Tuning a nanobody against a chalcone isomerase domain protein

The target is a bacterial chalcone isomerase domain-containing protein: MKPVALLLMLFQLVGTAHARESVFAPTQALGDTELELKGTGDMYYARFIHVYDAALYGPAGLPAPMLLETGAPACLELVYRVGLDRDKFVLAAERILARQHGDLSSLRPRIDALHAAYRDVAEGDRYRLCYDPDAGTELALNDAPLVRVQGEDFARAYLGIWLGERPLSDSLRTALLDGG

The starting binder is a 125-residue nanobody: EVQLLESGGGLVQPGGSLRLSCAASGRTFSLFAMGWFRQAPGKGREFVATIPWKYDATYYGDSVKGRFTISRDNSKNTAYLQMNSLRAEDTAVYYCAADKGAFIEEFREEDFDYWGQGTQVTVSS

This is the structural model for those sequences.
């Protein structure tokens, strides 16, 4: 037996053990609804700085690519791997929204309200952005609600930063959507 | 609201070295990722190097990896590009760029918010 086969087996076992360190629950409650994990991915700056892990949650039986077009309840959860100033979240979101939309005037007050609520993060901090069709879109930091913004149009646009066309990261979008 | 001014370009022989500087206006330099792009005659802008606002990390285009070093001095609001072992194909206008946004997956020209006017580097015997 060549030693190469043994190394491959050991490499696969190590990879499996590393993958079991997920920081995301298999489900999340949103009002009276329980959402299931649809996919997870990593966000990198410049291909080598691991900024955060991300997870997308949605209704059982609804494929992740259908979430935005159907206006379904959804949660996006981000666990930060580095510290980051709030201004960076605002700048990144504004850049992507401007790229994706020709006119943001109908969304502007609601975008400003959510962006005013962002706080600086440290490694291990967790943002959650959840859209509930009955209650709107809530941003929470470490389970503490920061702001709630109304409208399916807002939720589609803002979650579209990660899930829409020409998103923040093509690789992250694929990872979040392919698990569903 | 931010101005970038490149300096240090010039004529150099193959195998030689140059150090480019990019001075940035204002006290927000420490919030920027800084980068260098270059444009050879008849070509599009090519990514050269980037250094984020922190995390002590750098990234380089494949054509310059191992020969060029990007650095920054936040106390002087300046980014640098040390170019060693220069070749004729390094001849280009070099542009400093700055990005206030956090999350660049690719190093595309459209992902940088501010640009300098450029400085000419000519590698010729």
């Amino acid at each position: 037996m060549k030693p190469v086969a043994l190394l491959l087996m050991l490499f696969q076992l190590v990879g499996t053990a590393h993958a079991r360190e997920s920081v995301f629950a298999p489900t999340q409650a949103l009002g009276d609804t329980e959402l299931e994990l649809k996919g997870t991915g990593d966000m990198y700056y410049a291909r080598f700085i691991h900024v955060y892990d991300a997870a997308l949650y949605g209704p059982a039986g609804l494929p992740a690519p259908m979430l935005l077009e159907t206006g379904a309840p959804a949660c996006l959860e981000l666990v930060y791997r580095v510290g980051l100033d709030r201004d960076k979240f605002v700048l990144a979101a504004e850049r992507i929204l401007a790229r994706q939309h020709g006119d943001l005037s109908s969304l502007r007050p609601r975008i400003d309200a959510l962006h005013a609520a962002y706080r600086d993060v440290a490694e291990g901090d967790r943002y959650r952005l959840c859209y509930d069709p009955d209650a709107g879109t809530e941003l929470a930091l470490n389970d503490a609600p920061l702001v709630r913004v109304q409208g399916e149009d807002f939720a589609r646009a803002y979650l579209g930063i990660w899930l829409g066309e020409r998103p923040l990261s093509d690789s992250l979008r694929t990872a979040l959507l392919d698990g569903g | 609201e931010v101005q970038l001014l490149e300096s240090g370009g010039g004529l150099v022989q193959p195998g030689g070295s140059l150090r480019l500087s990019c001075a940035a206006s204002g006290r927000t330099f420490s919030l920027f990722a800084m980068g260098w792009f270059r444009q050879a005659p008849g070509k599009g802008r090519e990514f050269v190097a980037t250094i984020p606002w922190k995390y002590d990390a750098t990234y380089y285009g494949d054509s310059v990896k191992g020969r060029f070093t990007i650095s920054r001095d936040n106390s002087k609001n300046t980014a640098y590009l040390q170019m060693n072992s220069l070749r004729a194909e390094d001849t280009a206008v070099y542009y400093c760029a700055a990005d206030k946004g956090a999350f660049i997956e690719e190093f595309r020209e459209e992902d940088f918010d501010y640009w300098g006017q450029g400085t000419q580097v000519t590698v010729s015997s």

Every structure and outcome here is computed, and nothing has been measured. Residues are numbered sequentially along each chain, not by an antibody convention.

The starting design leans mostly on its CDR3 loop. There, F103 nestles among the target's M43, V51, L84 and A92, while I104 pairs backbones with target A46. The binder's D99 and D113 form salt bridges to R95, E106 forms one to R47, and E105 hydrogen-bonds to S169 and S171. In CDR2, P52, W53, Y55 and Y59 cover a target surface that includes Y45, F48, I49 and V82. CDR1 adds a hydrogen bond from the L31 backbone to target K88.

Each round mutates the incumbent, the best nanobody so far, and is judged against it.

1. D99H ranks worse. The aspartate in CDR3 pairs with the target's R95, whereas the histidine variant cannot be placed reliably. Losing that charge pair may be the cost in this setting. The starting design stays.

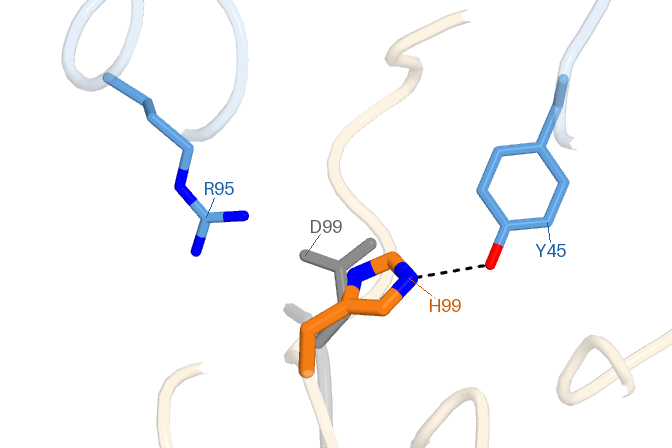
D99H near target Y45 and R95, with the old side chain in gray, the new one in orange and target residues in blue. Dashes in these pictures mark polar contacts in a single prediction; the description keeps to bonds found in a majority of the models.

2. K100E+A102P leaves predicted affinity about level. Binder position 100 keeps its backbone hydrogen bond to target K88 and its contact with L91, neither of which needs a particular charge. Where A102 only grazes the target, proline rests against Y45, V51, L84 and K88. Binder F32 gains contact with Y45 as P52 and W53 lose it, so the changes may cancel. Neither mutation is kept.

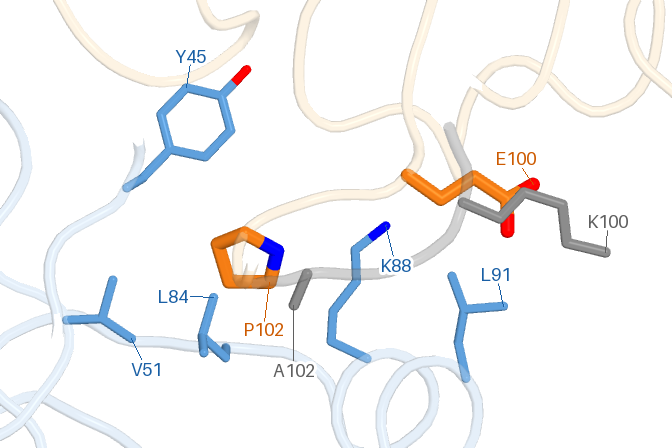
A102P and K100E with target Y45, V51, L84, K88 and L91.

3. F103L ranks about the same. Leucine still touches the target's V51 and L84, and trades M43 and A92 for Y45, K88 and F89. This largely greasy pocket seems to accept either hydrophobic side chain. The incumbent keeps F103.

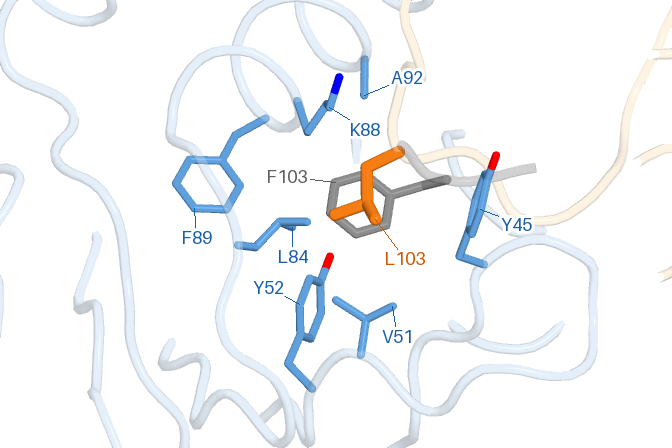
F103L among target Y45, V51, Y52, L84, K88, F89 and A92.

4. With E106D, the modelled interaction is essentially unchanged. Aspartate is one methylene shorter but still forms the salt bridge from CDR3 to target R47, which probably explains the tie. E106 stays.

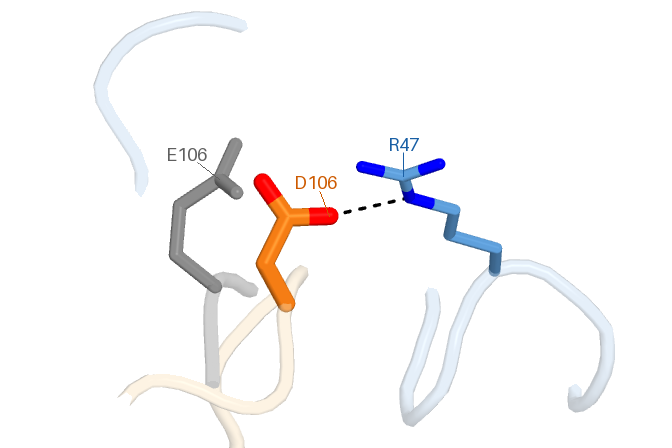
E106D beside target R47.

5. Y55F+D99H is predicted to boost binding greatly. In CDR2, removing the hydroxyl of Y55 costs a hydrogen bond to the target's G83 backbone, but the ring stays against I49 and V82 and now reaches Y45. H99 gives up the salt bridge to target R95 and instead both leans on Y45 and hydrogen-bonds to it. Since D99H alone ranks worse, its value appears to depend on F55, perhaps because both settle around the same tyrosine. Y55F is not tested alone. The pair becomes the incumbent.

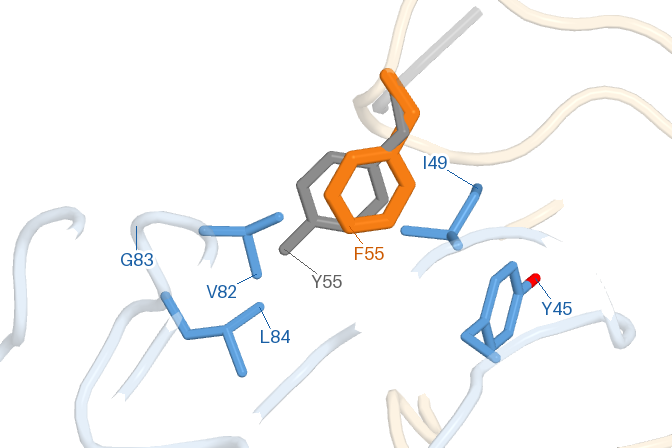
Y55F with target Y45, I49, V82, G83 and L84.

6. G101P+E106N ranks far worse. In the incumbent's CDR3, G101 skims target Y45 and L91, and E106 lies against R47. The variant has no dependable pose from which to read new contacts. Proline may restrict a loop that needs glycine's freedom, or asparagine may lack a useful attraction to the arginine, but the two effects cannot be separated. Both mutations are dropped.

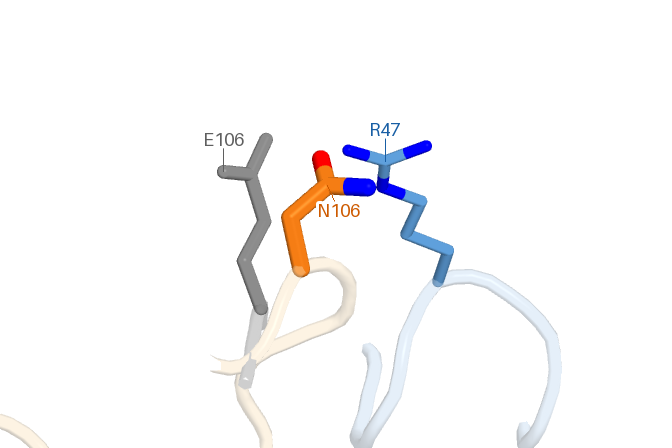
E106N near target R47, with the variant laid onto the earlier design's pose.

7. For L31Q+E106S, predicted affinity is much lower. In CDR1, Q31 retains the backbone hydrogen bond to target K88, while in CDR3, S106 touches Y45 instead of R47. The binder also loses H99's hydrogen bond to Y45 and F103's contact with M43. A disturbed CDR3 is a plausible cause, though neither mutation can be singled out. The incumbent stands.

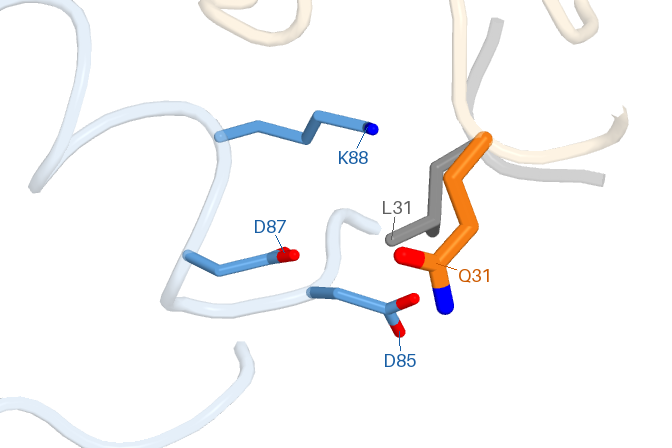
L31Q near target D85, D87 and K88.

8. I104F makes the modelled interaction much weaker. The backbone pairing with target A46 survives, but where isoleucine sits on Y45, phenylalanine lies against R95. Binder F55 also loses Y45, and A102 shifts from target L84 and K88 to A92. The ring may be too bulky for isoleucine's place, and it is not carried forward.

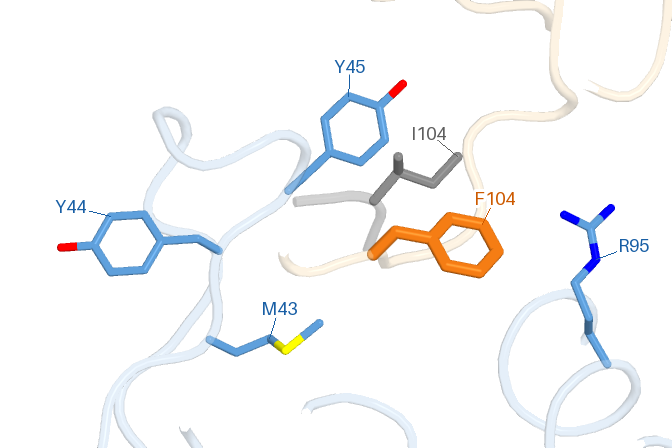
I104F with target M43, Y44, Y45 and R95.

9. H99V+I104A is predicted to diminish binding sharply. Both original side chains press on target Y45. Valine cannot supply histidine's hydrogen bond, and alanine offers much less surface than isoleucine. Either loss could matter, but the variant's placement is too uncertain to tell. The pair is discarded.

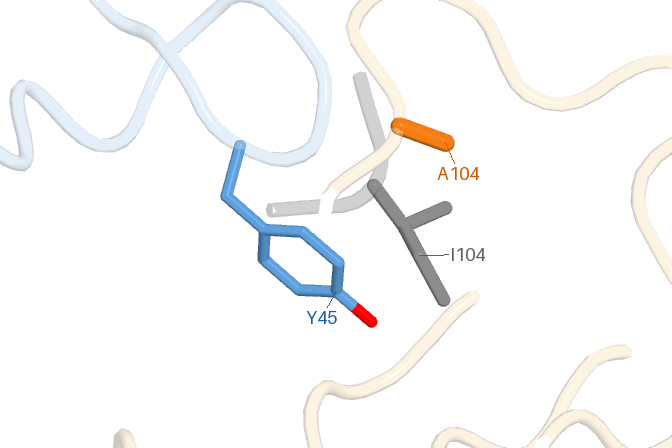
I104A beside target Y45.

10. K100E+G101N ranks better. E100 keeps the backbone hydrogen bond to target K88 and picks up L91, which K100 does not contact in this incumbent. N101, like the glycine, only brushes the target. An acid may suit a helix bearing K88 and R95, yet K100E brings no gain alongside A102P in round 2, so the credit stays with the pair. Both join the incumbent.

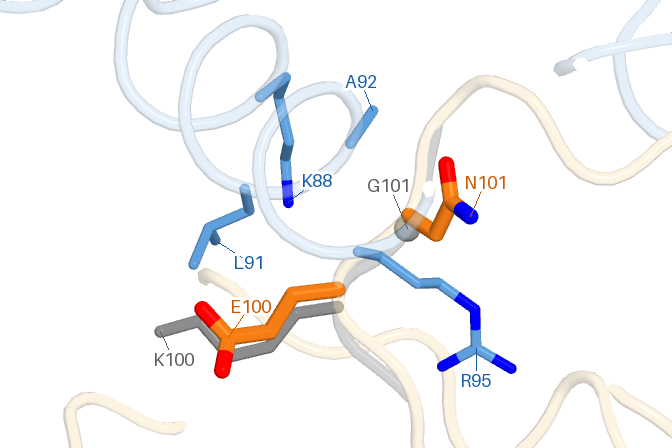
K100E and G101N with target K88, L91, A92 and R95.

11. With Y59L+H99Q, predicted affinity is far lower. The incumbent's Y59, in CDR2, lies against target A46 and F48, while H99 engages Y45. No trustworthy pose emerges for the variant. Losing flat rings from those surfaces may be the problem, though each mutation's share is unknown. Neither is kept.

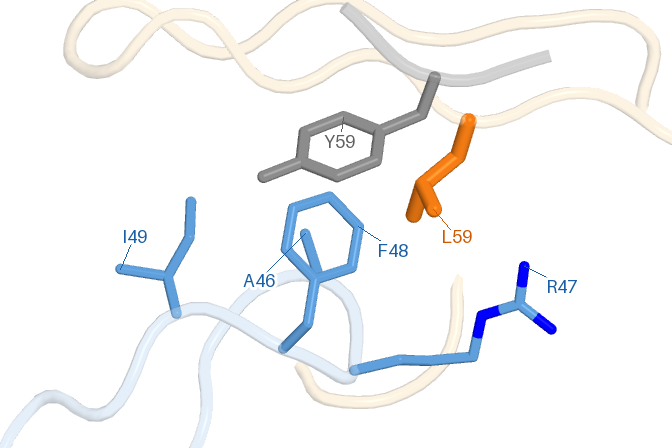
Y59L near target A46, R47, F48 and I49.

12. F29S makes the modelled interaction stronger. Neither residue at this CDR1 position holds a steady contact with the target, so direct contacts do not explain the gain. Nearby, the backbone hydrogen bond to target K88 passes from binder L31 to S30, and F32 takes over from W53 against Y45 and K88. The smaller residue may let the loop resettle. S29 is carried forward.

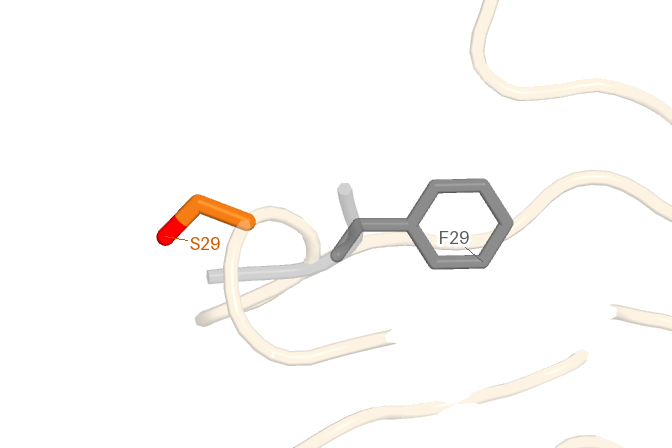
F29S, with no target residue close enough to be drawn.

13. F55I makes little difference to the ranking. Isoleucine covers the target's I49 and V82 just as phenylalanine does, suggesting that this CDR2 position now needs hydrophobic surface more than a ring. The incumbent retains F55.

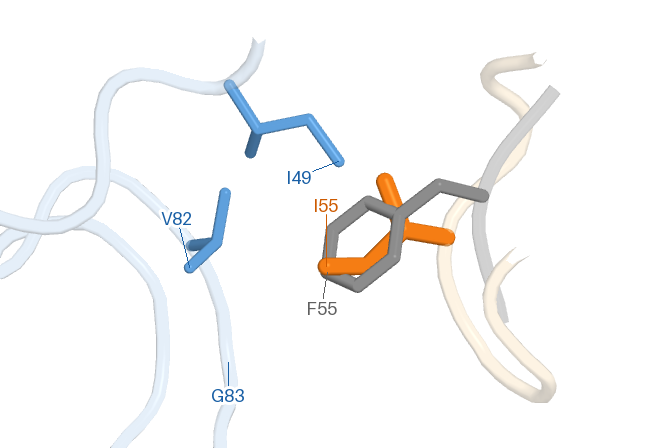
F55I with target I49, V82 and G83.

14. I104E is predicted to diminish binding. Glutamate keeps both the contact with target Y45 and the backbone pairing with A46, so the contacts alone do not account for the drop. Partly burying a charge against the tyrosine is a likely cost. The mutation is set aside.

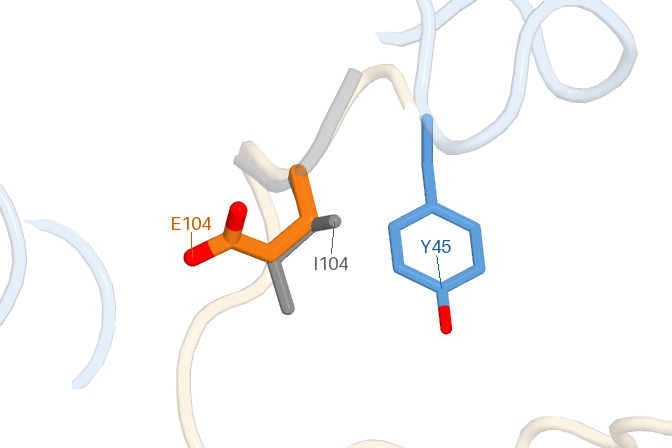
I104E beside target Y45.

15. After I104L, predicted affinity holds about steady. Leucine preserves the same contacts with target Y45 and A46. Taken with the other substitutions here, this suggests a preference for a medium-sized aliphatic side chain. I104 stays.

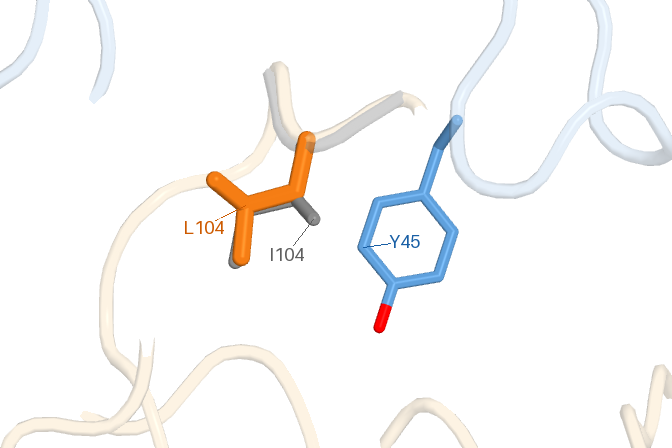
I104L beside target Y45.

The best design overall is the incumbent from round 12, carrying F29S+Y55F+D99H+K100E+G101N. It ranks far better than the start, and its interface is predicted with confidence.

Its sequence is: EVQLLESGGGLVQPGGSLRLSCAASGRTSSLFAMGWFRQAPGKGREFVATIPWKFDATYYGDSVKGRFTISRDNSKNTAYLQMNSLRAEDTAVYYCAAHENAFIEEFREEDFDYWGQGTQVTVSS

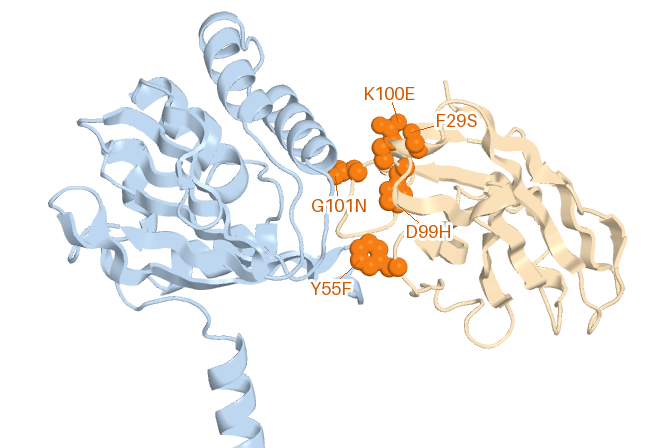
The final complex, with the target in pale blue, the binder in pale orange and the side chains that differ from the start as orange spheres.

What does this target want from a binder? The predictions favor surrounding its Y45, here with the binder's F32, H99, I104 and F107. Histidine at 99 is favored in company with the change at 55, where phenylalanine or isoleucine covers target I49 and V82. Binder position 103 needs to fill the pocket around V51 and L84, which phenylalanine and leucine do about equally well in the starting design. Position 104 does best with isoleucine or leucine, its backbone paired with target A46.

Around that core, the favored design sets the acids E106 and D113 against target R47 and R95, E105 against S169 and S171, and the Y59 ring on F48. It also has a small serine at 29 and the E100 and N101 pair. The predictions argue against an aromatic ring or an acid at 104, and against H99 while Y55 remains. Removing the acid at 106 or replacing H99 once it engages Y45 also looks risky, although that evidence comes only from paired mutations.